Side-chain swaps in a minibinder against bleomycin resistance protein

The target is the bleomycin resistance protein from Alphaproteobacteria.

Target sequence: MPAALVPELYVSELARSLAFYCDLAGFEIRYERRDEAFAYIGLGTAELMLEEPVGRTWLTAALDHPYGRGINLQISVPDAGRLYAVFCDAGATIVNALEEKSYTRRDDTVLVRQFVVADPDGYLLRFAQIISEHTS

Starting binder sequence: ESYAEAIARHINEMNDGKTIKSAKRQVRQFKRLVRLSKDPEDKALFKRELKKARARLKKLKAQ

Structure prediction before any mutation:
Amino acid sequence: MPAALVPELYVSELARSLAFYCDLAGFEIRYERRDEAFAYIGLGTAELMLEEPVGRTWLTAALDHPYGRGINLQISVPDAGRLYAVFCDAGATIVNALEEKSYTRRDDTVLVRQFVVADPDGYLLRFAQIISEHTS
Amino acid sequence: ESYAEAIARHINEMNDGKTIKSAKRQVRQFKRLVRLSKDPEDKALFKRELKKARARLKKLKAQ
Repeated sequence: MPAALVPELYVSELARSLAFYCDLAGFEIRYERRDEAFAYIGLGTAELMLEEPVGRTWLTAALDHPYGRGINLQISVPDAGRLYAVFCDAGATIVNALEEKSYTRRDDTVLVRQFVVADPDGYLLRFAQIISEHTS
Repeated sequence: ESYAEAIARHINEMNDGKTIKSAKRQVRQFKRLVRLSKDPEDKALFKRELKKARARLKKLKAQ
């Protein structure tokens, strides 16, 4: 089944964004539309669309860099520590260093290992690994 | 170290280039970067890396 929610992020340069998501974070390109500077990418069940804002765009207002104001995306990964090391080694902008944090949810408490990194345009990605779950 | 250099280094570290599958992945990654990069210095860097990756793949296929 395709994802019920697929964010579309406008990016300043598709090459830089694909390097970030695909070559560093491990996303795969599901398909592209080269004439639109567009790519559909996935990491497991997480799916994103990336597009340069050329031609027809769906924007509420002029897009001023940095992008991604007021939103962050949580993406579940099997090994947050390994991915954190990848981003650190590549010199990516780490917004929140690797941490373990407990969250109380409706019916349980989870221990999550996570970090926050900014992509080339300022979109914030929280890569999170569930370490344990305890029913309360 | 520039962003492009860090990306190239990472691709080379994560794909050991010792199998045809690994070498094909490197070629695909660098081809995409050459195609999409707008900065002439970045594009030149990725073209050099693509040439190396293609040579590696060719050598593996000849074995």

All structures and outcomes here come from computation, and none has been measured in the laboratory.

Q: The starting design is our first baseline. In its second helix, Arg32 forms a salt bridge with target Asp23. What does R32W do?

A: The variant comes out far behind in the prediction, and the binder can no longer be placed reliably on the target. Tryptophan is bulky and uncharged, so it probably crowds the aspartate while depriving it of a positive partner.

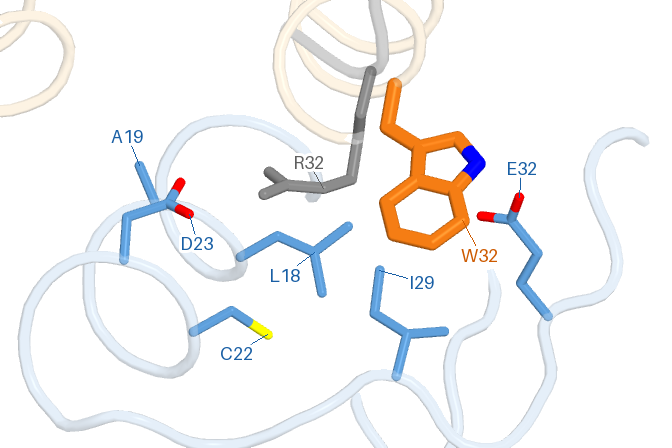
R32W, with the old side chain in gray, the new one in orange and target residues, including Ala19, Cys22 and Asp23, in blue. In every panel, a dashed line is a polar contact in that particular model; only those that persist from model to model count as bonds in the text.

Q: His10, in the binder's first helix, hydrogen-bonds to the backbone of target Asp23 and rests against target Leu24 and Val86. How does H10P fare?

A: It is predicted to impair binding severely, and no trustworthy complex emerges. Proline cannot donate that hydrogen bond, and it also lacks the backbone NH that a helix relies on, so the helix itself may be distorted.

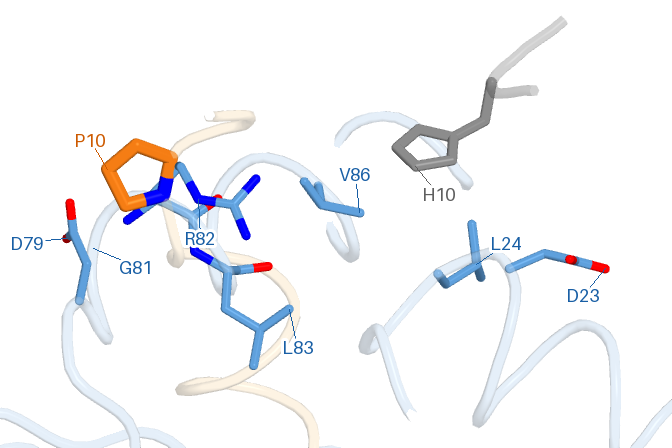
H10P laid onto the earlier design's pose, with target residues including Asp23, Leu24 and Val86.

Q: Next door, binder Ile11 lies against target Asp23. What would you expect from I11E?

A: This swap falls far behind in the prediction, leaving the binder's position uncertain. The likely reason is repulsion, since glutamate brings a negative charge right up to the target's aspartate.

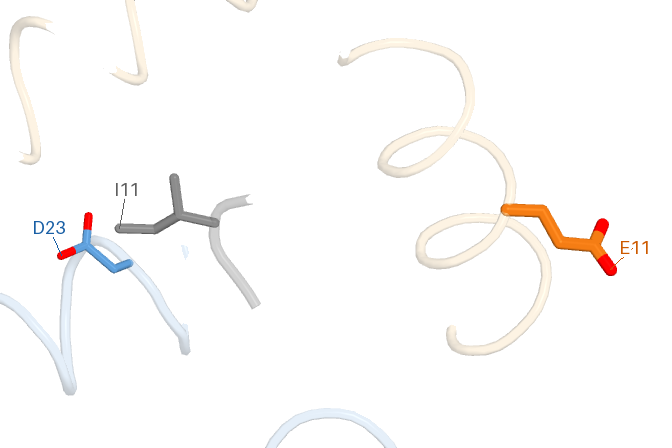
I11E laid onto the earlier design's pose, beside target Asp23.

Q: Arg35, in the binder's second helix, makes a salt bridge with target Glu32 and lies along target Arg34 despite their like charges. Binder Asp39, in a loop, only grazes target Glu13. What happens with R35L+D39L?

A: The pair is predicted to impair binding greatly, with no dependable bound arrangement. Putting oily side chains beside charged target residues and giving up a salt bridge are plausible costs, but this variant cannot tell us how much each swap contributes.

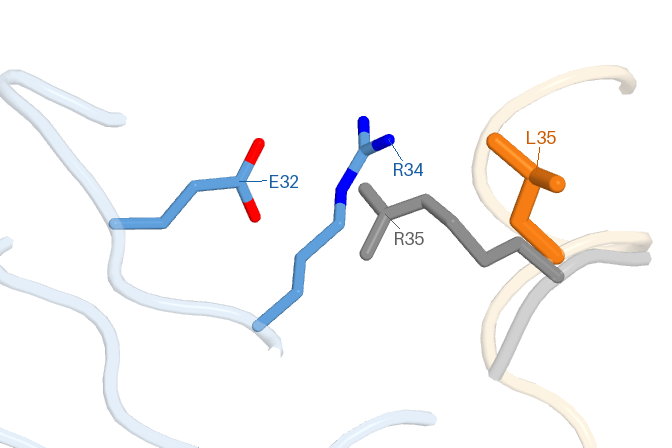
R35L with target Glu32 and Arg34.

Q: Early in the first helix, binder Tyr3 leans on target Arg16 and Ala19 and hydrogen-bonds to the target backbone at Arg16 and Phe20. What follows when Y3F removes its hydroxyl?

A: The variant comes out ahead in the prediction and becomes the baseline. Phe3 loses the hydrogen bonds but stays against Arg16 and Ala19. Perhaps the ring does the useful work, and the hydroxyl's bonds do not repay the cost of taking it out of water.

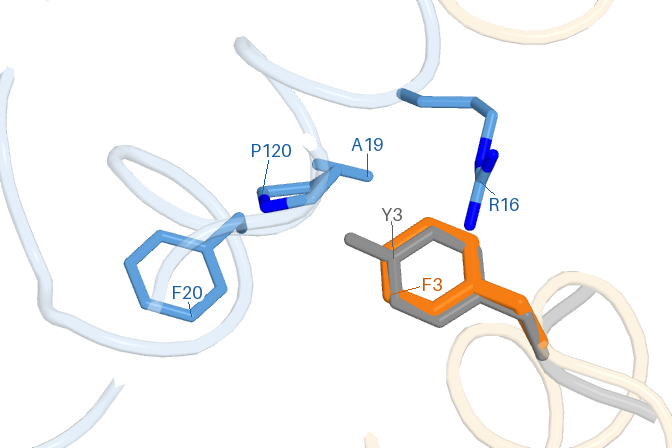
Y3F with target Arg16, Ala19, Phe20 and Pro120.

Q: Binder Phe3 now meets target Arg16 and Ala19, while binder Ile11 still sits against target Asp23. Where does F3K+I11Y land?

A: It lands far behind the baseline in the prediction, without a credible placement on the target. Lysine may be repelled by Arg16, and tyrosine may be too large for the space beside Asp23. Either swap, or both, could be responsible.

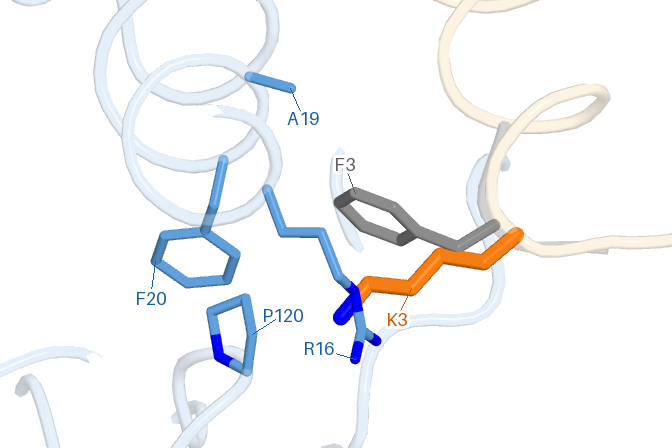
F3K laid onto the earlier design's pose, with target Arg16, Ala19 and Phe20.

Q: Ile7, in the binder's first helix, touches the nonpolar target residues Ala19 and Leu24. What is the effect of trimming one carbon with I7V?

A: The swap is predicted to improve binding, so the baseline now carries Y3F+I7V. Val7 keeps the same partners, and binder Phe3 gains contact with target Phe20 and Leu24. The smaller side chain may let the neighboring ring settle closer to the target.

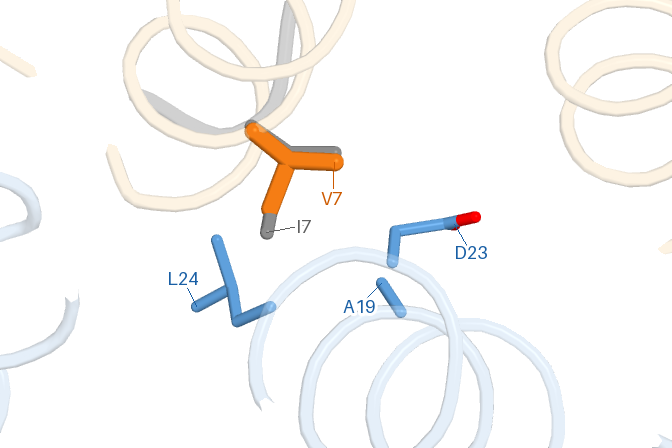
I7V with target Ala19, Asp23 and Leu24.

Q: Binder Ser37, in the loop after the second helix, makes only glancing contact with target Glu13 and Ala15. What does S37F bring?

A: It comes out about level in the prediction, and the baseline stays as it is. Phe37 spreads over target Ala15, Arg16 and Ala19, binder Leu33 meets target Ala19, and binder Leu36 reaches target Leu18. However, binder Phe3 parts from target Leu24, and hydrogen bonds disappear between binder His10 and target Asp23 and between binder Lys38 and target Glu13. The gains and losses seem to cancel.

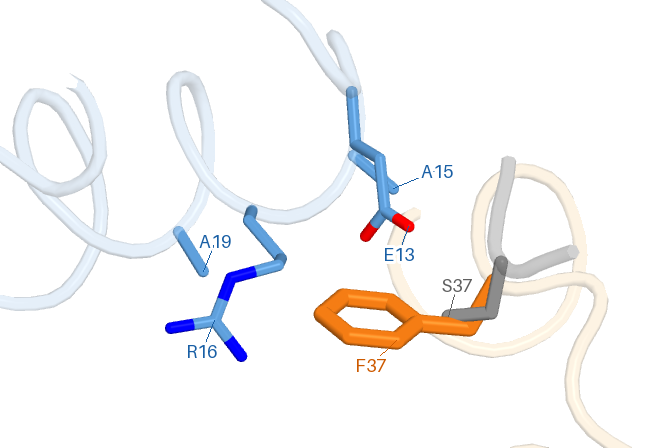
S37F with target Glu13, Ala15, Arg16 and Ala19.

Q: In the baseline, Phe3 nestles among target Arg16, Ala19, Phe20 and Leu24. Binder Leu33, in the second helix, just brushes target Ala15, Ala19 and Asp23. How about F3R+L33D?

A: Together they are predicted to impair binding heavily, and the modelled complex becomes unreliable. Each swap replaces a hydrophobic side chain with a charge near a like charge, arginine by target Arg16 and aspartate by target Asp23. Both are plausible causes, and we cannot separate them here.

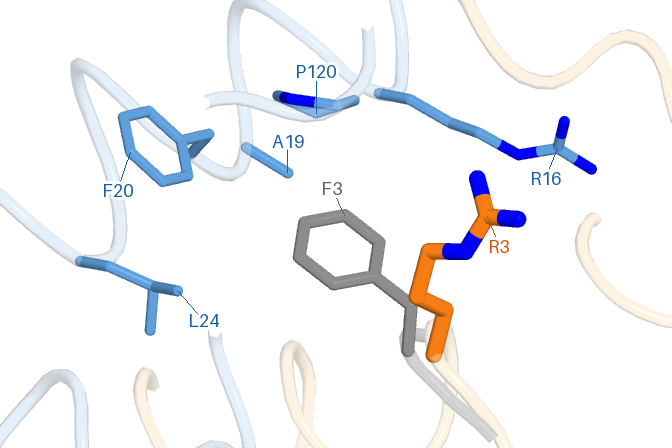
F3R laid onto the earlier design's pose, with target Arg16, Ala19, Phe20 and Leu24.

Q: The binder's own Glu13, in the first helix, sits close to another negative residue, target Asp89. Binder Ser37 still skims target Glu13 and Ala15. What comes of E13K+S37F?

A: This variant comes out ahead in the prediction, and both swaps enter the baseline. Lys13 forms a salt bridge with Asp89. Phe37 again covers target Ala15, Arg16 and Ala19, binder Leu36 reaches target Leu18, and the same contacts are lost as with S37F alone. Since that swap by itself comes out level, the gain probably arises from turning repulsion into attraction at Asp89. Whether Lys13 would help without Phe37 is not shown.

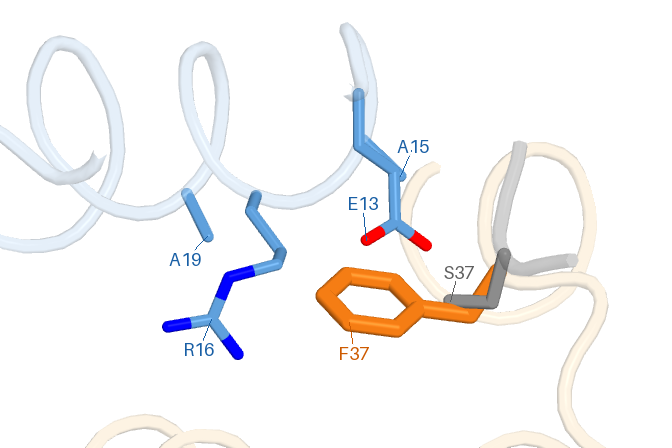
The S37F swap of E13K+S37F, with target Glu13, Ala15, Arg16 and Ala19.

Q: Binder Arg35 still pairs with target Glu32 and runs alongside target Arg34. What if R35K puts a different positive residue there?

A: The prediction puts the variant far behind. Lys35 makes no salt bridge with Glu32 and hardly reaches Arg34. Charge alone appears insufficient: arginine is longer, and its flat guanidinium group can both pair with a carboxylate and stack against another arginine.

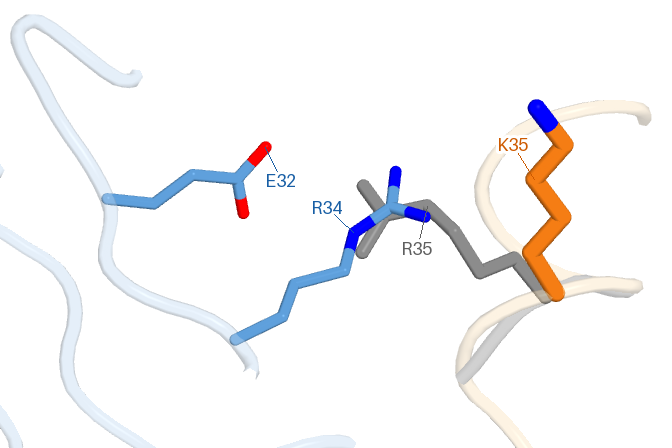
R35K with target Glu32 and Arg34.

Q: Take the same Arg35, with its contacts to target Glu32 and Arg34. How does an aromatic ring do, in R35Y?

A: It is predicted to impair binding sharply. Tyr35 finds no lasting contact with the target. A ring can in principle stack on arginine, but this one apparently does not, and it has no positive charge to offer Glu32.

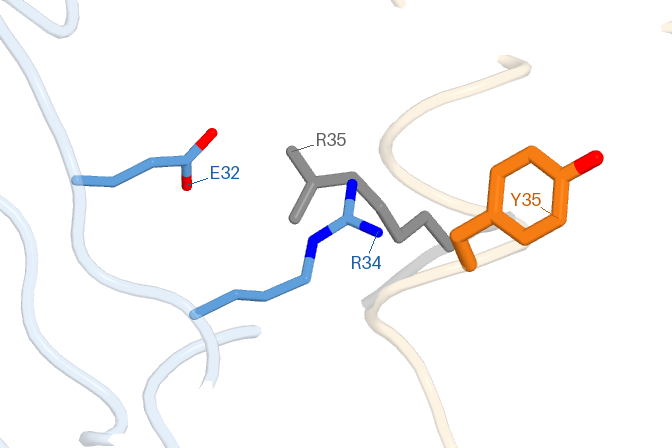
R35Y with target Glu32 and Arg34.

Q: And what about R35Q, which offers target Glu32 and Arg34 a neutral polar side chain in place of that arginine?

A: It too comes out far behind in the prediction. Gln35 does hydrogen-bond to Arg34, but the salt bridge with Glu32 is gone. Taken together, the variants at this position suggest that it needs arginine's combination of charge, reach and shape.

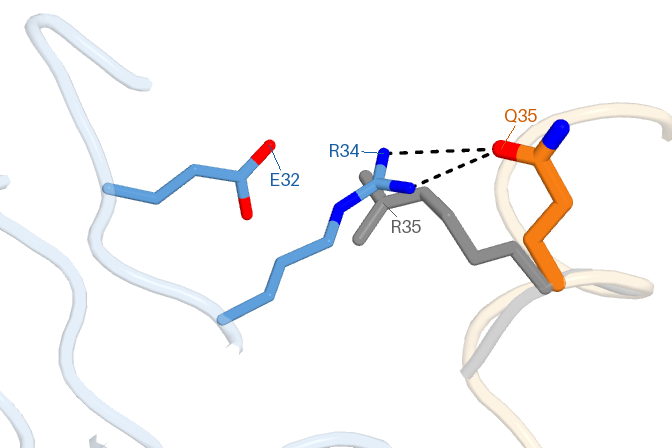
R35Q with target Glu32 and Arg34.

Q: In the current baseline, Leu33 has only faint contact with target Ala19 and Asp23. What happens when L33A shortens it?

A: The swap is predicted to impair binding badly, and no well-defined complex remains. Such light contacts do not explain so large an effect. Leucine might support the packing of the binder's own helices, but that is a guess.

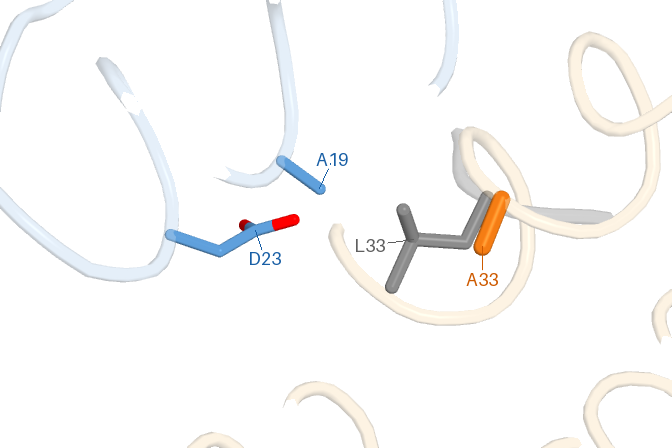
L33A with target Ala19 and Asp23.

Q: Phe37, in the binder's loop, lies across target Ala15, Arg16 and Ala19. What do you expect of F37R?

A: The variant drops far behind in the prediction, with its docking left in doubt. Serine and phenylalanine are both tolerated here, so losing the ring is unlikely to be the whole story. More probably, a positive charge is unwelcome beside Arg16 and the nonpolar alanines.

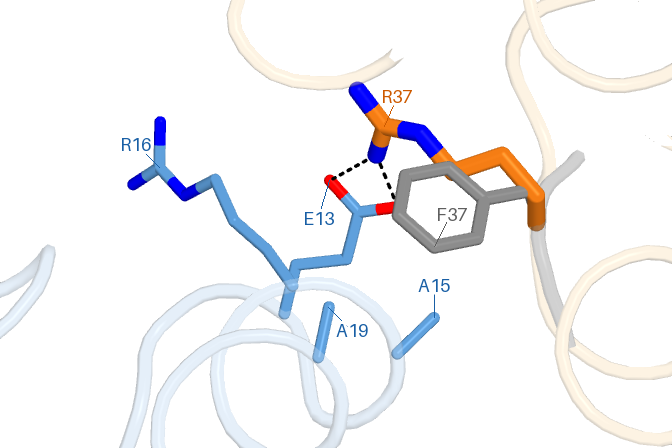
F37R with target Glu13, Ala15, Arg16 and Ala19.

Q: Arg9, in the binder's first helix, makes a salt bridge with target Asp89 and hydrogen-bonds to its backbone. How does R9F turn out?

A: It is predicted to impair binding by a wide margin. Phe9 holds no consistent contact with the target, presumably because a nonpolar ring can supply neither the charge nor the hydrogen bond that Asp89 accepts from arginine.

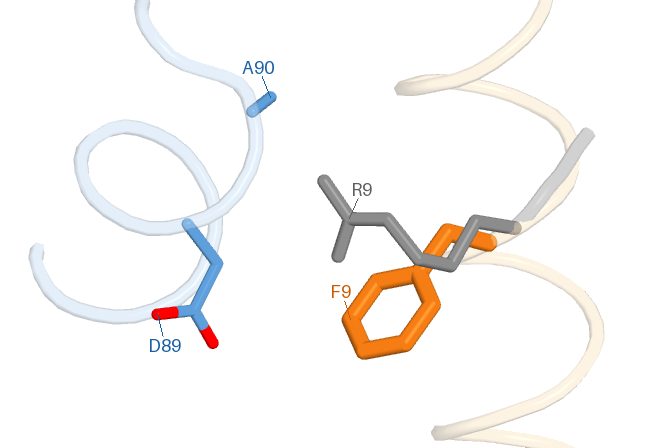
R9F with target Asp89 and Ala90.

The best design overall carries Y3F+I7V+E13K+S37F, and it comes out far ahead of the starting design in the prediction, with a confidently modelled interface.

Final binder sequence: ESFAEAVARHINKMNDGKTIKSAKRQVRQFKRLVRLFKDPEDKALFKRELKKARARLKKLKAQ

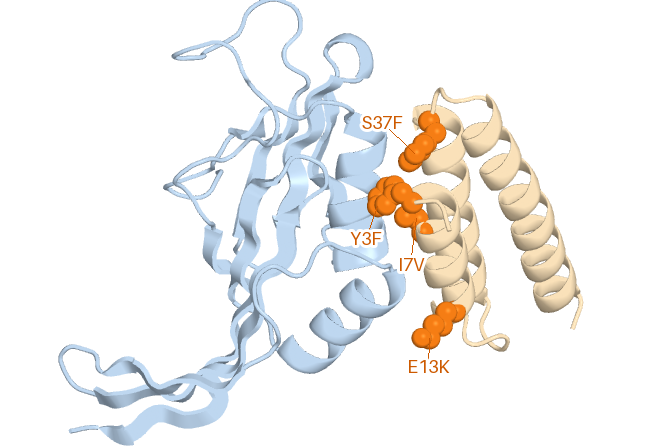
The whole final complex, with the target in pale blue, the binder in pale orange and the side chains that differ from the start as orange spheres.

So what does this target want from a binder? The predictions favor nonpolar side chains over the target surface formed by Ala15, Leu18, Ala19, Phe20 and Leu24. On the binder, phenylalanine is preferred to tyrosine at position 3, and valine to isoleucine at position 7. Leu36 and Phe37 extend the coverage, although Phe37 brings no predicted gain alone. Binder Leu33 is worth keeping despite its slight contact, as is His10, which rests against target Leu24 and Val86.

Around that surface, the predictions favor positive partners for the target's acidic residues. Binder Arg9 and Lys13 pair with target Asp89. Binder Arg32 pairs with target Asp23, which also takes a hydrogen bond from binder Gln29 and touches binder Ile11. Binder Arg35 serves target Glu32 and Arg34 in a way that lysine, tyrosine and glutamine do not reproduce.

The predictions argue against giving up those arginines, putting proline in the middle of the first helix, and placing like charges together, whether an acid beside target Asp23 or Asp89 or a basic residue beside target Arg16.